Mutating an antibody Fv against a Paenibacillus carrier domain

The target is a carrier domain-containing protein from Paenibacillus, possibly just one domain of it. Its site is a largely helical surface edged by loops. The binder is an antibody Fv with a heavy chain (HC) and a light chain (LC).

Target sequence: MTNSTDQALFQTVREAVVTVMKRNVELNENTKLSDEGLDSITTVRLLVQLEKKLSIQFREEDLTLDNFVTISSIMAMLGKYGVTA

Starting binder: VH: EVQLQESGPSLVKPSQTLSLTCSVTGDLKRLIILSWIRKFPGNKLEYMGYIELGGNTNYHPSLKSRISITRDTSKNQYYLQLNSVTTEDTATYYCARAAMDYWGQGTSVTVSS VL: DIVLTQSPATLSVTPGDSVSLSCRASQSVEDALHWYQQKSHESPRLLIKYTDVLLSGIPSRFSGSGSGTDFTLSINSVETEDFGMYFCQQQYSNAFTFGGGTKLEIK

Predicted starting complex, target first:
Amino acid sequence: MTNSTDQALFQTVREAVVTVMKRNVELNENTKLSDEGLDSITTVRLLVQLEKKLSIQFREEDLTLDNFVTISSIMAMLGKYGVTA
Amino acid sequence: EVQLQESGPSLVKPSQTLSLTCSVTGDLKRLIILSWIRKFPGNKLEYMGYIELGGNTNYHPSLKSRISITRDTSKNQYYLQLNSVTTEDTATYYCARAAMDYWGQGTSVTVSS
Amino acid sequence: DIVLTQSPATLSVTPGDSVSLSCRASQSVEDALHWYQQKSHESPRLLIKYTDVLLSGIPSRFSGSGSGTDFTLSINSVETEDFGMYFCQQQYSNAFTFGGGTKLEIK
């Protein structure tokens, strides 16, 4: 995480994750979200939070477990949507 | 693309077990939380329970003693078992994905002698 | 269980009218409230997820609003294809529940 655009997107995704997990956790871009309690139902809620915050609609092909392992993987997937923080 | 199709018997006798199958097509790696919902005569919808990709289940408390939701990932199939049915279990049964944005066609089940 | 109360039970309108359907929750569901349409002999169709997110392919005459315990589905200029049942559903708790439905019918 080395520039202001990446840092802004990181904070947006981090805030969405904290919101859906309903607890204050320390997260960096490489934290495995499942280790912190992100399960399938919480991931669905995260999808919707991100869609609202970023004004996007995720395509079905992107809704895979591999894309939600870390904040870094979520940010990489969001790059397909031309997202700016 | 994910598609859902329910199958099973249309008639079950009271006290028997209702067994239904939801067949899923599409990418197996997708985030699938599979729910079972039923619609009673009179248009009332009842959420029954779900199973998530890791196999954990959550059941509506009113059904918890009689319901079982299971899966076979090698067959892309999800199963509903409802024990000790009565005529009050007569309904159209649906499987649906998380946020219930995809529903199967539904299968009508009558519980009658 | 979170009880969802929909009102009115039946709403009779002429095509072209604008209508609002109410859903009230017995406790806060934040924004985790969804709206479904079900026409005769069809499966329910998700119209709006999470209060106000319109699904792709749903006409823009449909909209949702509200938060917490009070939610509204609005249809601007009802068309003949819109008649049917409308259900709200909460996904805030793991014990998901549905409202009793509102029947939208032609006057």
């Amino acid at each position: 995480m080395t520039n202001s655009t990446d840092q802004a997107l990181f904070q947006t995704v981090r805030e969405a994750v904290v919101t859906v997990m309903k607890r204050n956790v320390e997260l960096n871009e490489n934290t495995k979200l499942s280790d912190e309690g992100l399960d399938s139902i919480t991931t669905v809620r995260l999808l919707v939070q991100l869609e609202k915050k970023l004004s996007i609609q995720f395509r079905e092909e992107d809704l895979t477990l591999d894309n939600f392992v870390t904040i870094s993987s979520i940010m990489a997937m969001l790059g397909k949507y031309g997202v700016t923080a | 693309e994910v598609q859902l199709q329910e199958s099973g018997p249309s008639l079950v006798k009271p006290s028997q077990t209702l067994s239904l199958t939801c067949s899923v097509t599409g990418d197996l790696k997708r985030l699938i939380i599979l729910s079972w919902i039923r619609k009673f005569p009179g248009n009332k919808l009842e959420y029954m329970g779900y199973i998530e990709l890791g196999g954990n289940t959550n059941y509506h408390p009113s059904l918890k003693s009689r319901i079982s939701i299971t899966r076979d990932t090698s067959k892309n199939q999800y199963y509903l078992q409802l024990n000790s049915v009565t005529t009050e279990d007569t309904a159209t049964y649906y499987c649906a994905r998380a946020a219930m944005d995809y529903w199967g066609q539904g299968t009508s089940v009558t519980v009658s002698s | 269980d979170i009880v969802l109360t929909q009102s009115p039970a039946t709403l009779s309108v002429t095509p072209g009218d604008s209508v609002s359907l109410s859903c009230r929750a017995s406790q806060s569901v934040e924004d985790a409230l969804h709206w479904y349409q079900q026409k005769s002999h069809e499966s329910p169709r998700l119209l709006i997820k999470y209060t106000d997110v319109l699904l792709s392919g749903i006409p823009s005459r449909f909209s949702g609003s509200g938060s917490g315990t009070d939610f509204t589905l609005s249809i601007n200029s009802v068309e003949t294809e819109d008649f049917g049942m409308y259900f709200c559903q909460q996904q805030y708790s793991n014990a998901f529940t549905f409202g009793g439905g509102t029947k939208l019918e032609i006057k």

Numbering is sequential along each chain. Binder residues carry HC or LC, and unlabelled ones are the target's. The site runs from Asp39 to Lys52 and from Gln57 to Leu65, with Lys22 alongside. All structures and effects on binding here are computed, not measured. Each variant is compared with the parent sequence, the best design up to that point.

The first variant has histidine in place of LC Tyr50 and tyrosine in place of LC Asp52. In the parent, LC Tyr50 rests on Val48 and makes a backbone hydrogen bond to Lys52, while LC Asp52 forms a salt bridge with that lysine. The complex with this variant is predicted to be far weaker. No reliable pose emerges. Losing the charge pair is a plausible cause, but the two mutations cannot be separated.

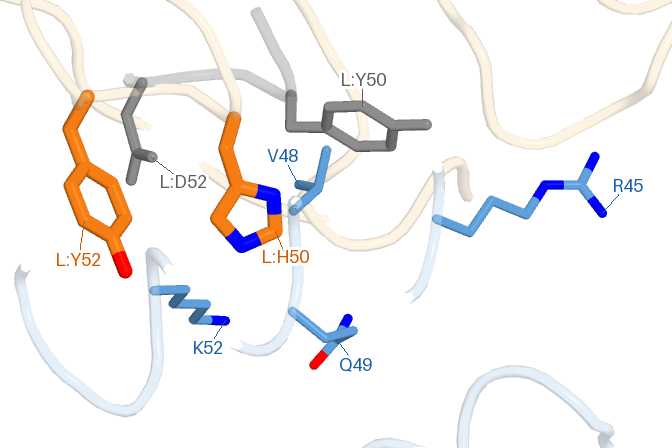
Histidine for LC Tyr50 and tyrosine for LC Asp52 near Val48 and Lys52, with old side chains gray, new ones orange and target residues blue. In every panel, a dashed line is a polar contact in that particular model; some don't hold up in repeat predictions, and the text doesn't count them.

Next, asparagine goes in place of HC Ala98, which grazes Val44. With it in place, predicted binding is about the same. The asparagine also only grazes Val44, so its amide seems to find no partner. Nearby, HC Ile32 gains contacts as HC Leu31 loses some. The parent is kept.

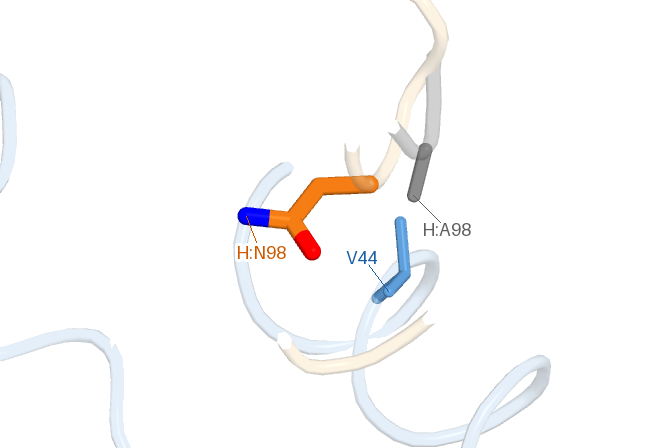
Asparagine in place of HC Ala98, with Val44.

LC Tyr92 lies at the fringe of Lys22 and Arg45. Here is what phenylalanine in its place does: it leaves predicted affinity essentially unchanged. The ring settles against Lys22, and the hydroxyl appears dispensable. The tyrosine stays.

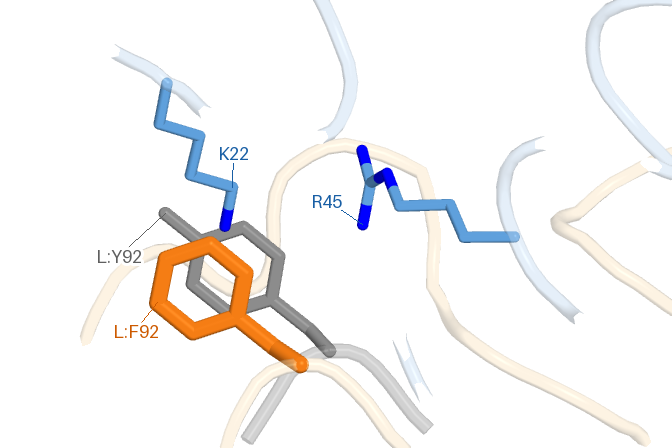
Phenylalanine in place of LC Tyr92, with Lys22 and Arg45.

Asparagine in place of HC Ile33 comes with aspartate in place of LC Ser56. The isoleucine sits against Ser40 and Ile41, and the serine just reaches Gln57. Owing to this pair, the modelled complex weakens. Its pose is uncertain. A polar amide may suit the greasy Ile41 poorly, though the aspartate could share the blame.

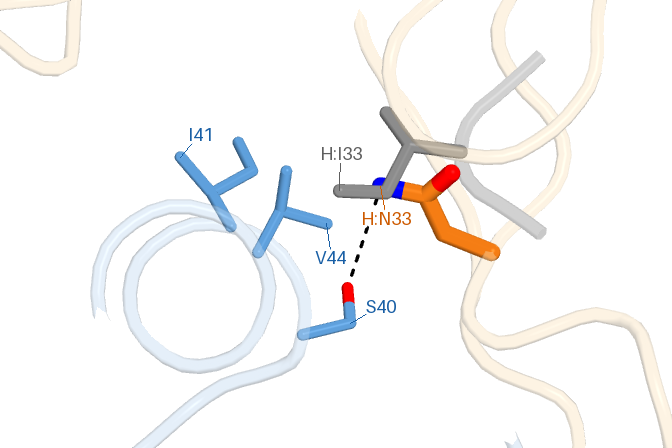
Asparagine in place of HC Ile33, with Ser40, Ile41 and Val44.

Tyrosine is tried in place of HC Arg30, which leans on Glu60. This variant is predicted to bind about as tightly as the parent. The ring spreads over Glu60, Glu61 and Thr64, perhaps making up in contact what it gives away in charge beside two glutamates. It is not retained.

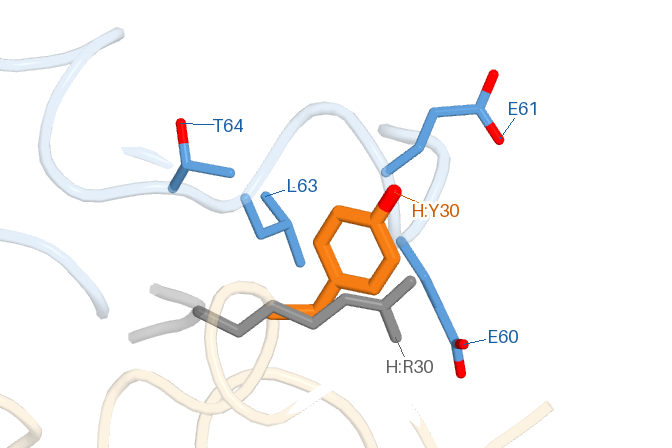
Tyrosine in place of HC Arg30, with Glu60, Glu61 and Thr64.

Leucine goes in place of both HC Ile32 and HC Ala99, neither of which holds a steady contact with the target. With both in place, predicted binding is stronger. HC Leu99 reaches Val44, and HC Leu32 brushes Ser40, Thr43, Val44 and Leu47. HC Lys29 also picks up Thr64. Covering the nonpolar helix face around Val44 probably helps, although neither leucine is tested alone. This variant becomes the parent sequence.

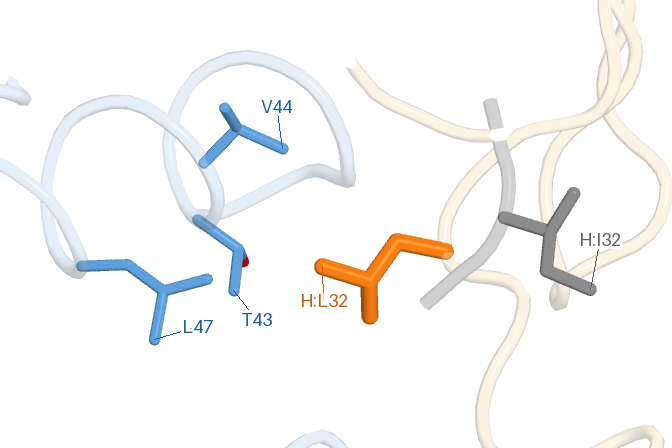
Leucine in place of HC Ile32, with Thr43, Val44 and Leu47.

HC Met100 has no lasting contact with the target. Tyrosine in its place keeps predicted affinity about level. The ring makes no lasting contact either, which likely explains the indifference, and methionine stays.

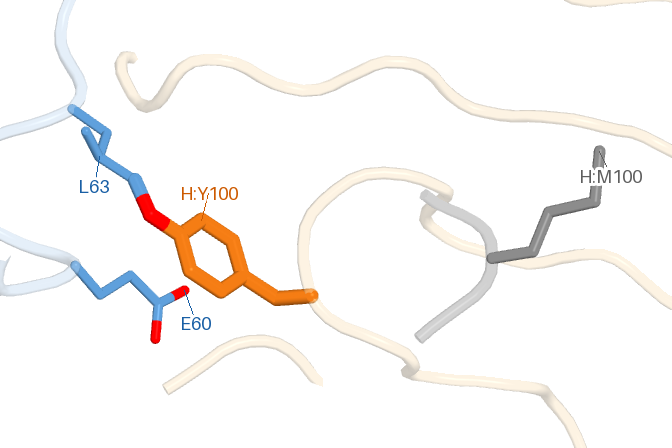
Tyrosine in place of HC Met100, with Glu60 and Leu63, the old binder laid onto the new pose.

Another variant has glycine in place of HC Tyr50, which skims Ile41, and glutamine in place of LC Tyr50, which rests on Val48. Owing to these mutations, the modelled complex weakens sharply. It has no dependable pose. Glycine may leave a hollow in the binding surface, or glutamine may sit badly by Val48; the result cannot tell these apart.

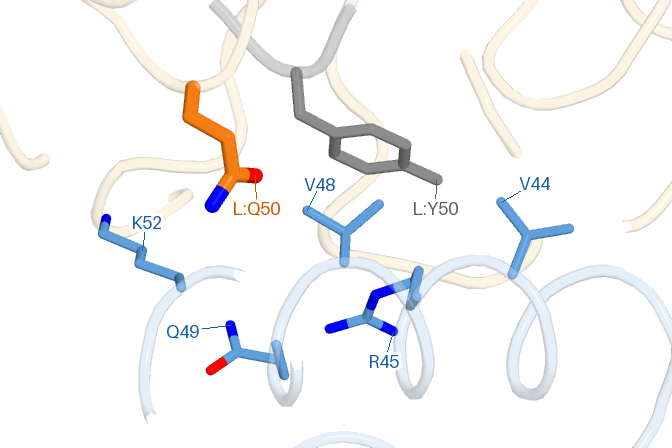
Glutamine in place of LC Tyr50, with Val44, Arg45, Val48 and Lys52.

Glutamine goes in place of HC Glu52, which lies against Ser40 and hydrogen bonds to both its side chain and its backbone. The variant is expected to bind about as tightly as the parent. Glutamine keeps the backbone bond, loses the other and touches Asp39. Shedding a negative charge near that aspartate may offset the lost bond. The glutamate remains.

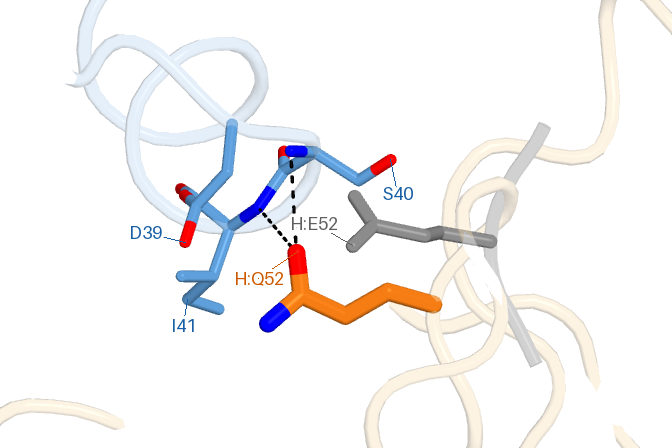
Glutamine in place of HC Glu52, with Asp39, Ser40 and Ile41.

Aspartate in place of LC Tyr50, on Val48, is paired with glutamate in place of LC Tyr92, at the edge of Lys22. With the two acids in place, predicted binding is weaker. LC Glu92 forms a salt bridge with Lys22 and a backbone hydrogen bond to Arg45, while LC Asp50 lies against Val48. Pressing a charge onto a nonpolar side chain may cost more than the new bridge returns, though neither mutation is isolated.

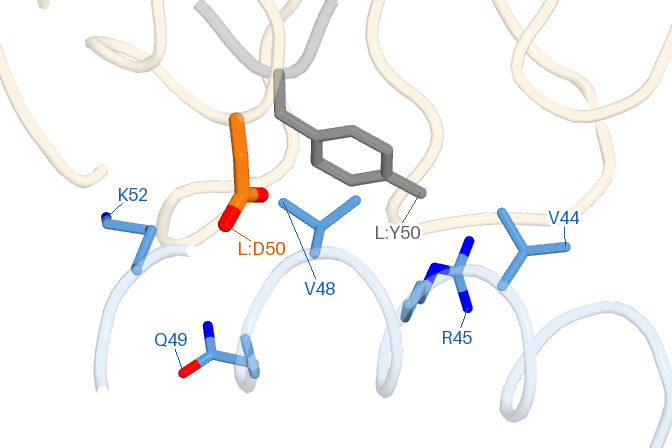
Aspartate in place of LC Tyr50, with Val44, Arg45, Val48 and Lys52.

Alanine alone now goes in place of LC Tyr50, whose ring lies on Val48. This raises predicted affinity. The alanine gives up Val48 and makes a backbone hydrogen bond to Lys52. Elsewhere, LC Asp31 gains a hydrogen bond to Gln49 and LC Tyr92 a backbone one to Lys22, while HC Lys29 lets go of Thr64. A small side chain probably lets the light chain seat better against the helix. This is the new parent sequence.

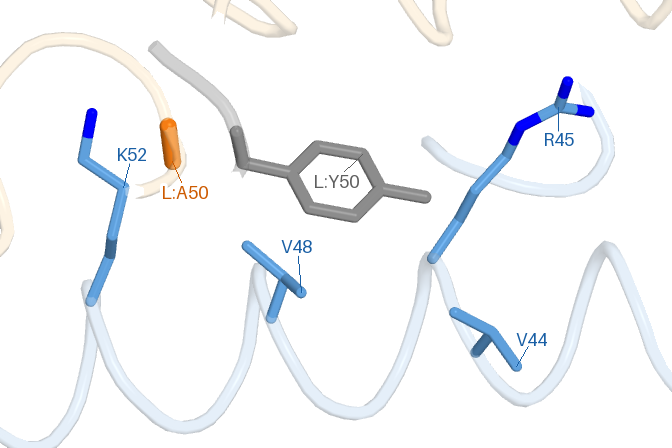
Alanine in place of LC Tyr50, with Val44, Arg45, Val48 and Lys52.

Valine is tried in place of HC Ile33, which now touches Ser40, Ile41 and Val44. The modelled complex holds about as before. Valine keeps Ser40 and Ile41 but falls short of Val44, and some neighbouring hydrogen bonds rearrange. A branched nonpolar side chain seems sufficient even when one carbon shorter. Isoleucine is kept.

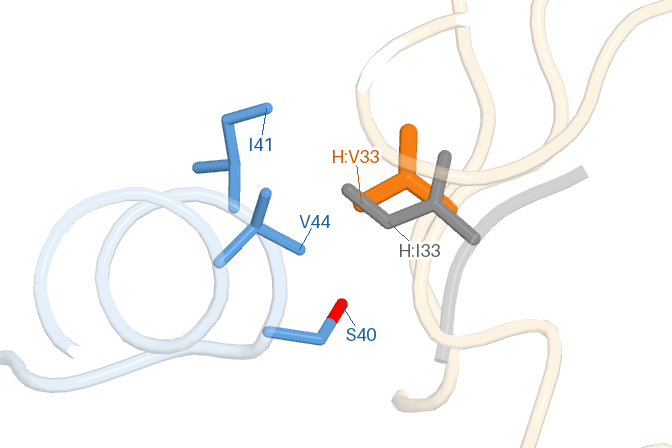
Valine in place of HC Ile33, with Ser40, Ile41 and Val44.

Tyrosine in place of HC Glu52 comes with histidine in place of LC Lys49. The glutamate hydrogen bonds to Ser40, close to the like-charged Asp39, and the lysine, a framework residue, forms a salt bridge with Glu51. The variant is predicted to bind far less tightly. No trustworthy pose is found. A ring may be too bulky beside Ser40, and a mostly neutral histidine is a poor partner for Glu51, so either could be responsible.

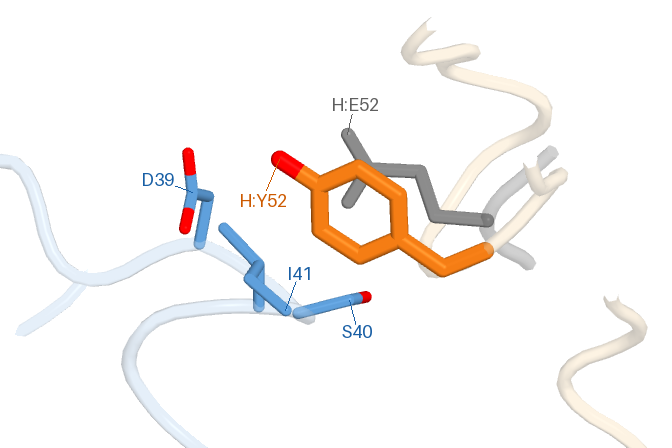
Tyrosine in place of HC Glu52, with Asp39, Ser40 and Ile41, the variant laid onto the earlier design's pose.

Lysine goes in place of HC Arg30, now against Glu61 and Thr64, and leucine in place of LC Val53, against Lys52. With these in place, predicted binding is stronger. HC Lys30 lies along Glu60 and Glu61, keeping a positive charge near both, and LC Leu53 reaches Glu51. The fit at either edge of the site may be improved, but these modest shifts do not clearly explain the gain. Both mutations pass into the parent sequence.

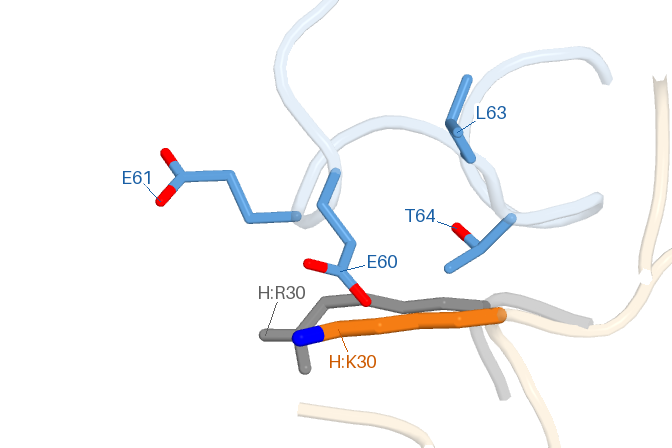
Lysine in place of HC Arg30, with Glu60, Glu61 and Thr64.

Leucine in place of HC Ala98, which grazes Val44, is combined with tyrosine in place of LC Ala50, which nestles against Lys52 and makes a backbone hydrogen bond to it. The pair lowers predicted affinity. The tyrosine keeps that bond and returns to Val48, while HC Leu98 only brushes Val44 and Leu63. HC Leu32 loses Val44, Thr64 and Leu65 as HC Leu31 gains Thr43 and Leu63. The restored bulk may be nudging the binder out of position.

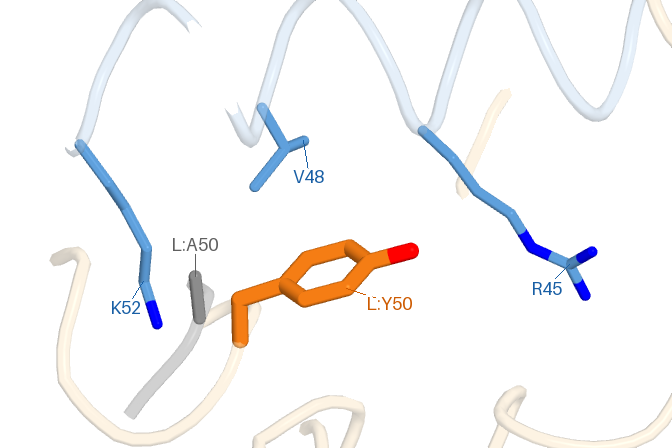
Tyrosine in place of LC Ala50, with Arg45, Val48 and Lys52.

Tyrosine in place of LC Ala50, the neighbour of Lys52, is then tested by itself. Owing to this mutation, the modelled complex weakens greatly. The ring rests on Val48, but the backbone bond to Lys52 is gone. So are the contacts of LC Asp31 with Gln49, LC Leu53 with Glu51 and LC Tyr92 with Arg45. One large side chain appears to prop the light chain away from several partners. The milder loss in the previous variant hints that HC Leu98 partly compensates.

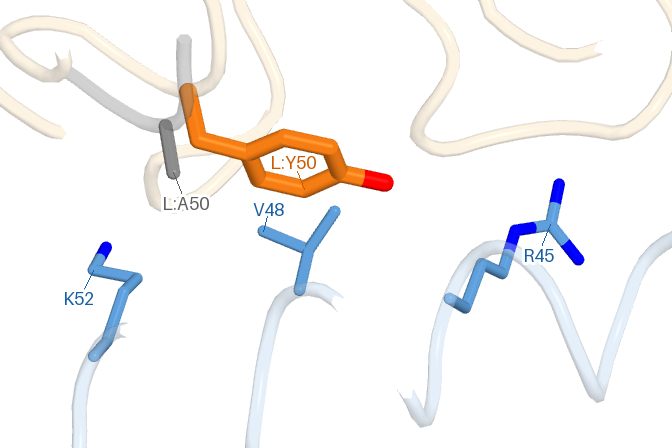
Tyrosine in place of LC Ala50 as a single mutation, with Arg45, Val48 and Lys52.

Valine in place of HC Ile33, which still touches Ser40, Ile41 and Val44, is tried in the current parent. The variant is predicted to bind about as tightly. Valine again misses Val44, and HC Leu31 gains contacts as HC Leu32 loses them, so this loop seems to have comparable ways of settling. The parent is unchanged.

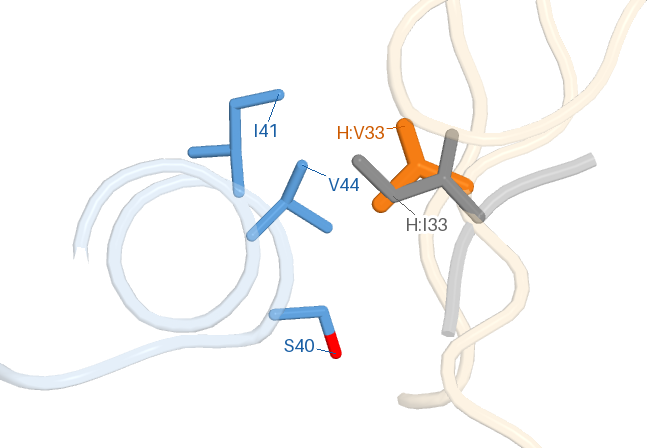
Valine in place of HC Ile33, shown with Ser40, Ile41 and Val44.

Arginine goes in place of both HC Ile33, on Ser40, Ile41 and Val44, and LC Asn94, which hydrogen bonds to Arg45. With the two arginines in place, predicted binding is far weaker. LC Arg94 forms a salt bridge with Asp39 and touches Ile41, but HC Arg33 only skims the isoleucine's former partners. HC Leu32 loses Val44 and Thr64, and LC Leu53 loses Glu51. A long, charged side chain probably suits this nonpolar patch badly, though the lost bond to Arg45 may also matter.

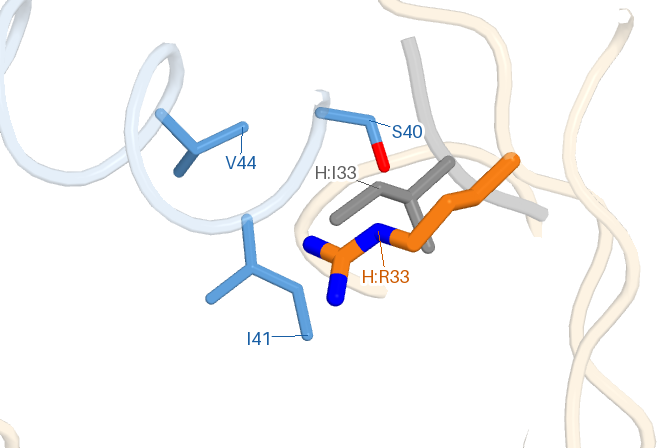
Arginine in place of HC Ile33, with Ser40, Ile41 and Val44.

The best design overall carries HC Lys30, HC Leu32, HC Leu99, LC Ala50 and LC Leu53. It is predicted to bind far better than the starting binder, with moderate confidence in the modelled interface.

Final binder: VH: EVQLQESGPSLVKPSQTLSLTCSVTGDLKKLLILSWIRKFPGNKLEYMGYIELGGNTNYHPSLKSRISITRDTSKNQYYLQLNSVTTEDTATYYCARALMDYWGQGTSVTVSS VL: DIVLTQSPATLSVTPGDSVSLSCRASQSVEDALHWYQQKSHESPRLLIKATDLLLSGIPSRFSGSGSGTDFTLSINSVETEDFGMYFCQQQYSNAFTFGGGTKLEIK

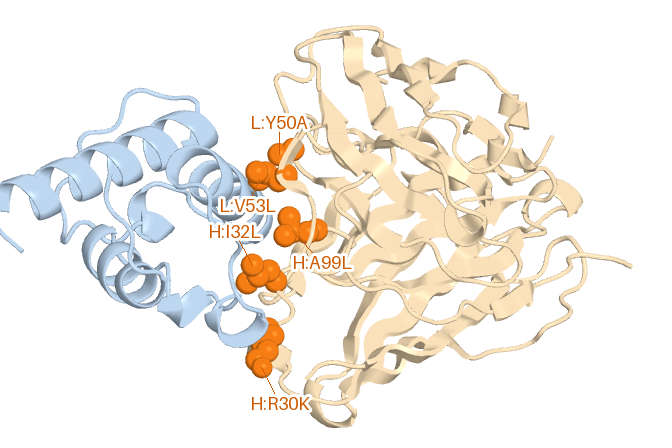
The whole final complex, with the target pale blue, the binder pale orange and side chains that differ from the start as orange spheres.

The predictions favor nonpolar cover over Ile41, Val44, Val48 and Leu65. HC Leu32, HC Ile33 and HC Leu99 supply much of it, helped by HC Tyr50, HC Leu53 and LC Phe96. Valine serves about as well as isoleucine at HC 33, and either glutamate or glutamine at HC 52 can hydrogen bond to Ser40. The clearest preference is for a small residue, alanine, at LC 50.

Around this core, the favored design matches charges: LC Asp31 and LC Asp52 with Lys52, LC Lys49 with Glu51, LC Glu30 with Lys22, and HC Arg97 and HC Lys30 near Glu60. Arg45 is held by hydrogen bonds from LC 91 to 94, mostly through the backbone.

The predictions argue against bulk at LC 50 and, less firmly because those mutations came in pairs, against polar or charged residues at HC 33 and against giving up the salt bridges to Glu51 and Lys52. They do not favor adding a salt bridge at the rim if the nonpolar core is disturbed along with it.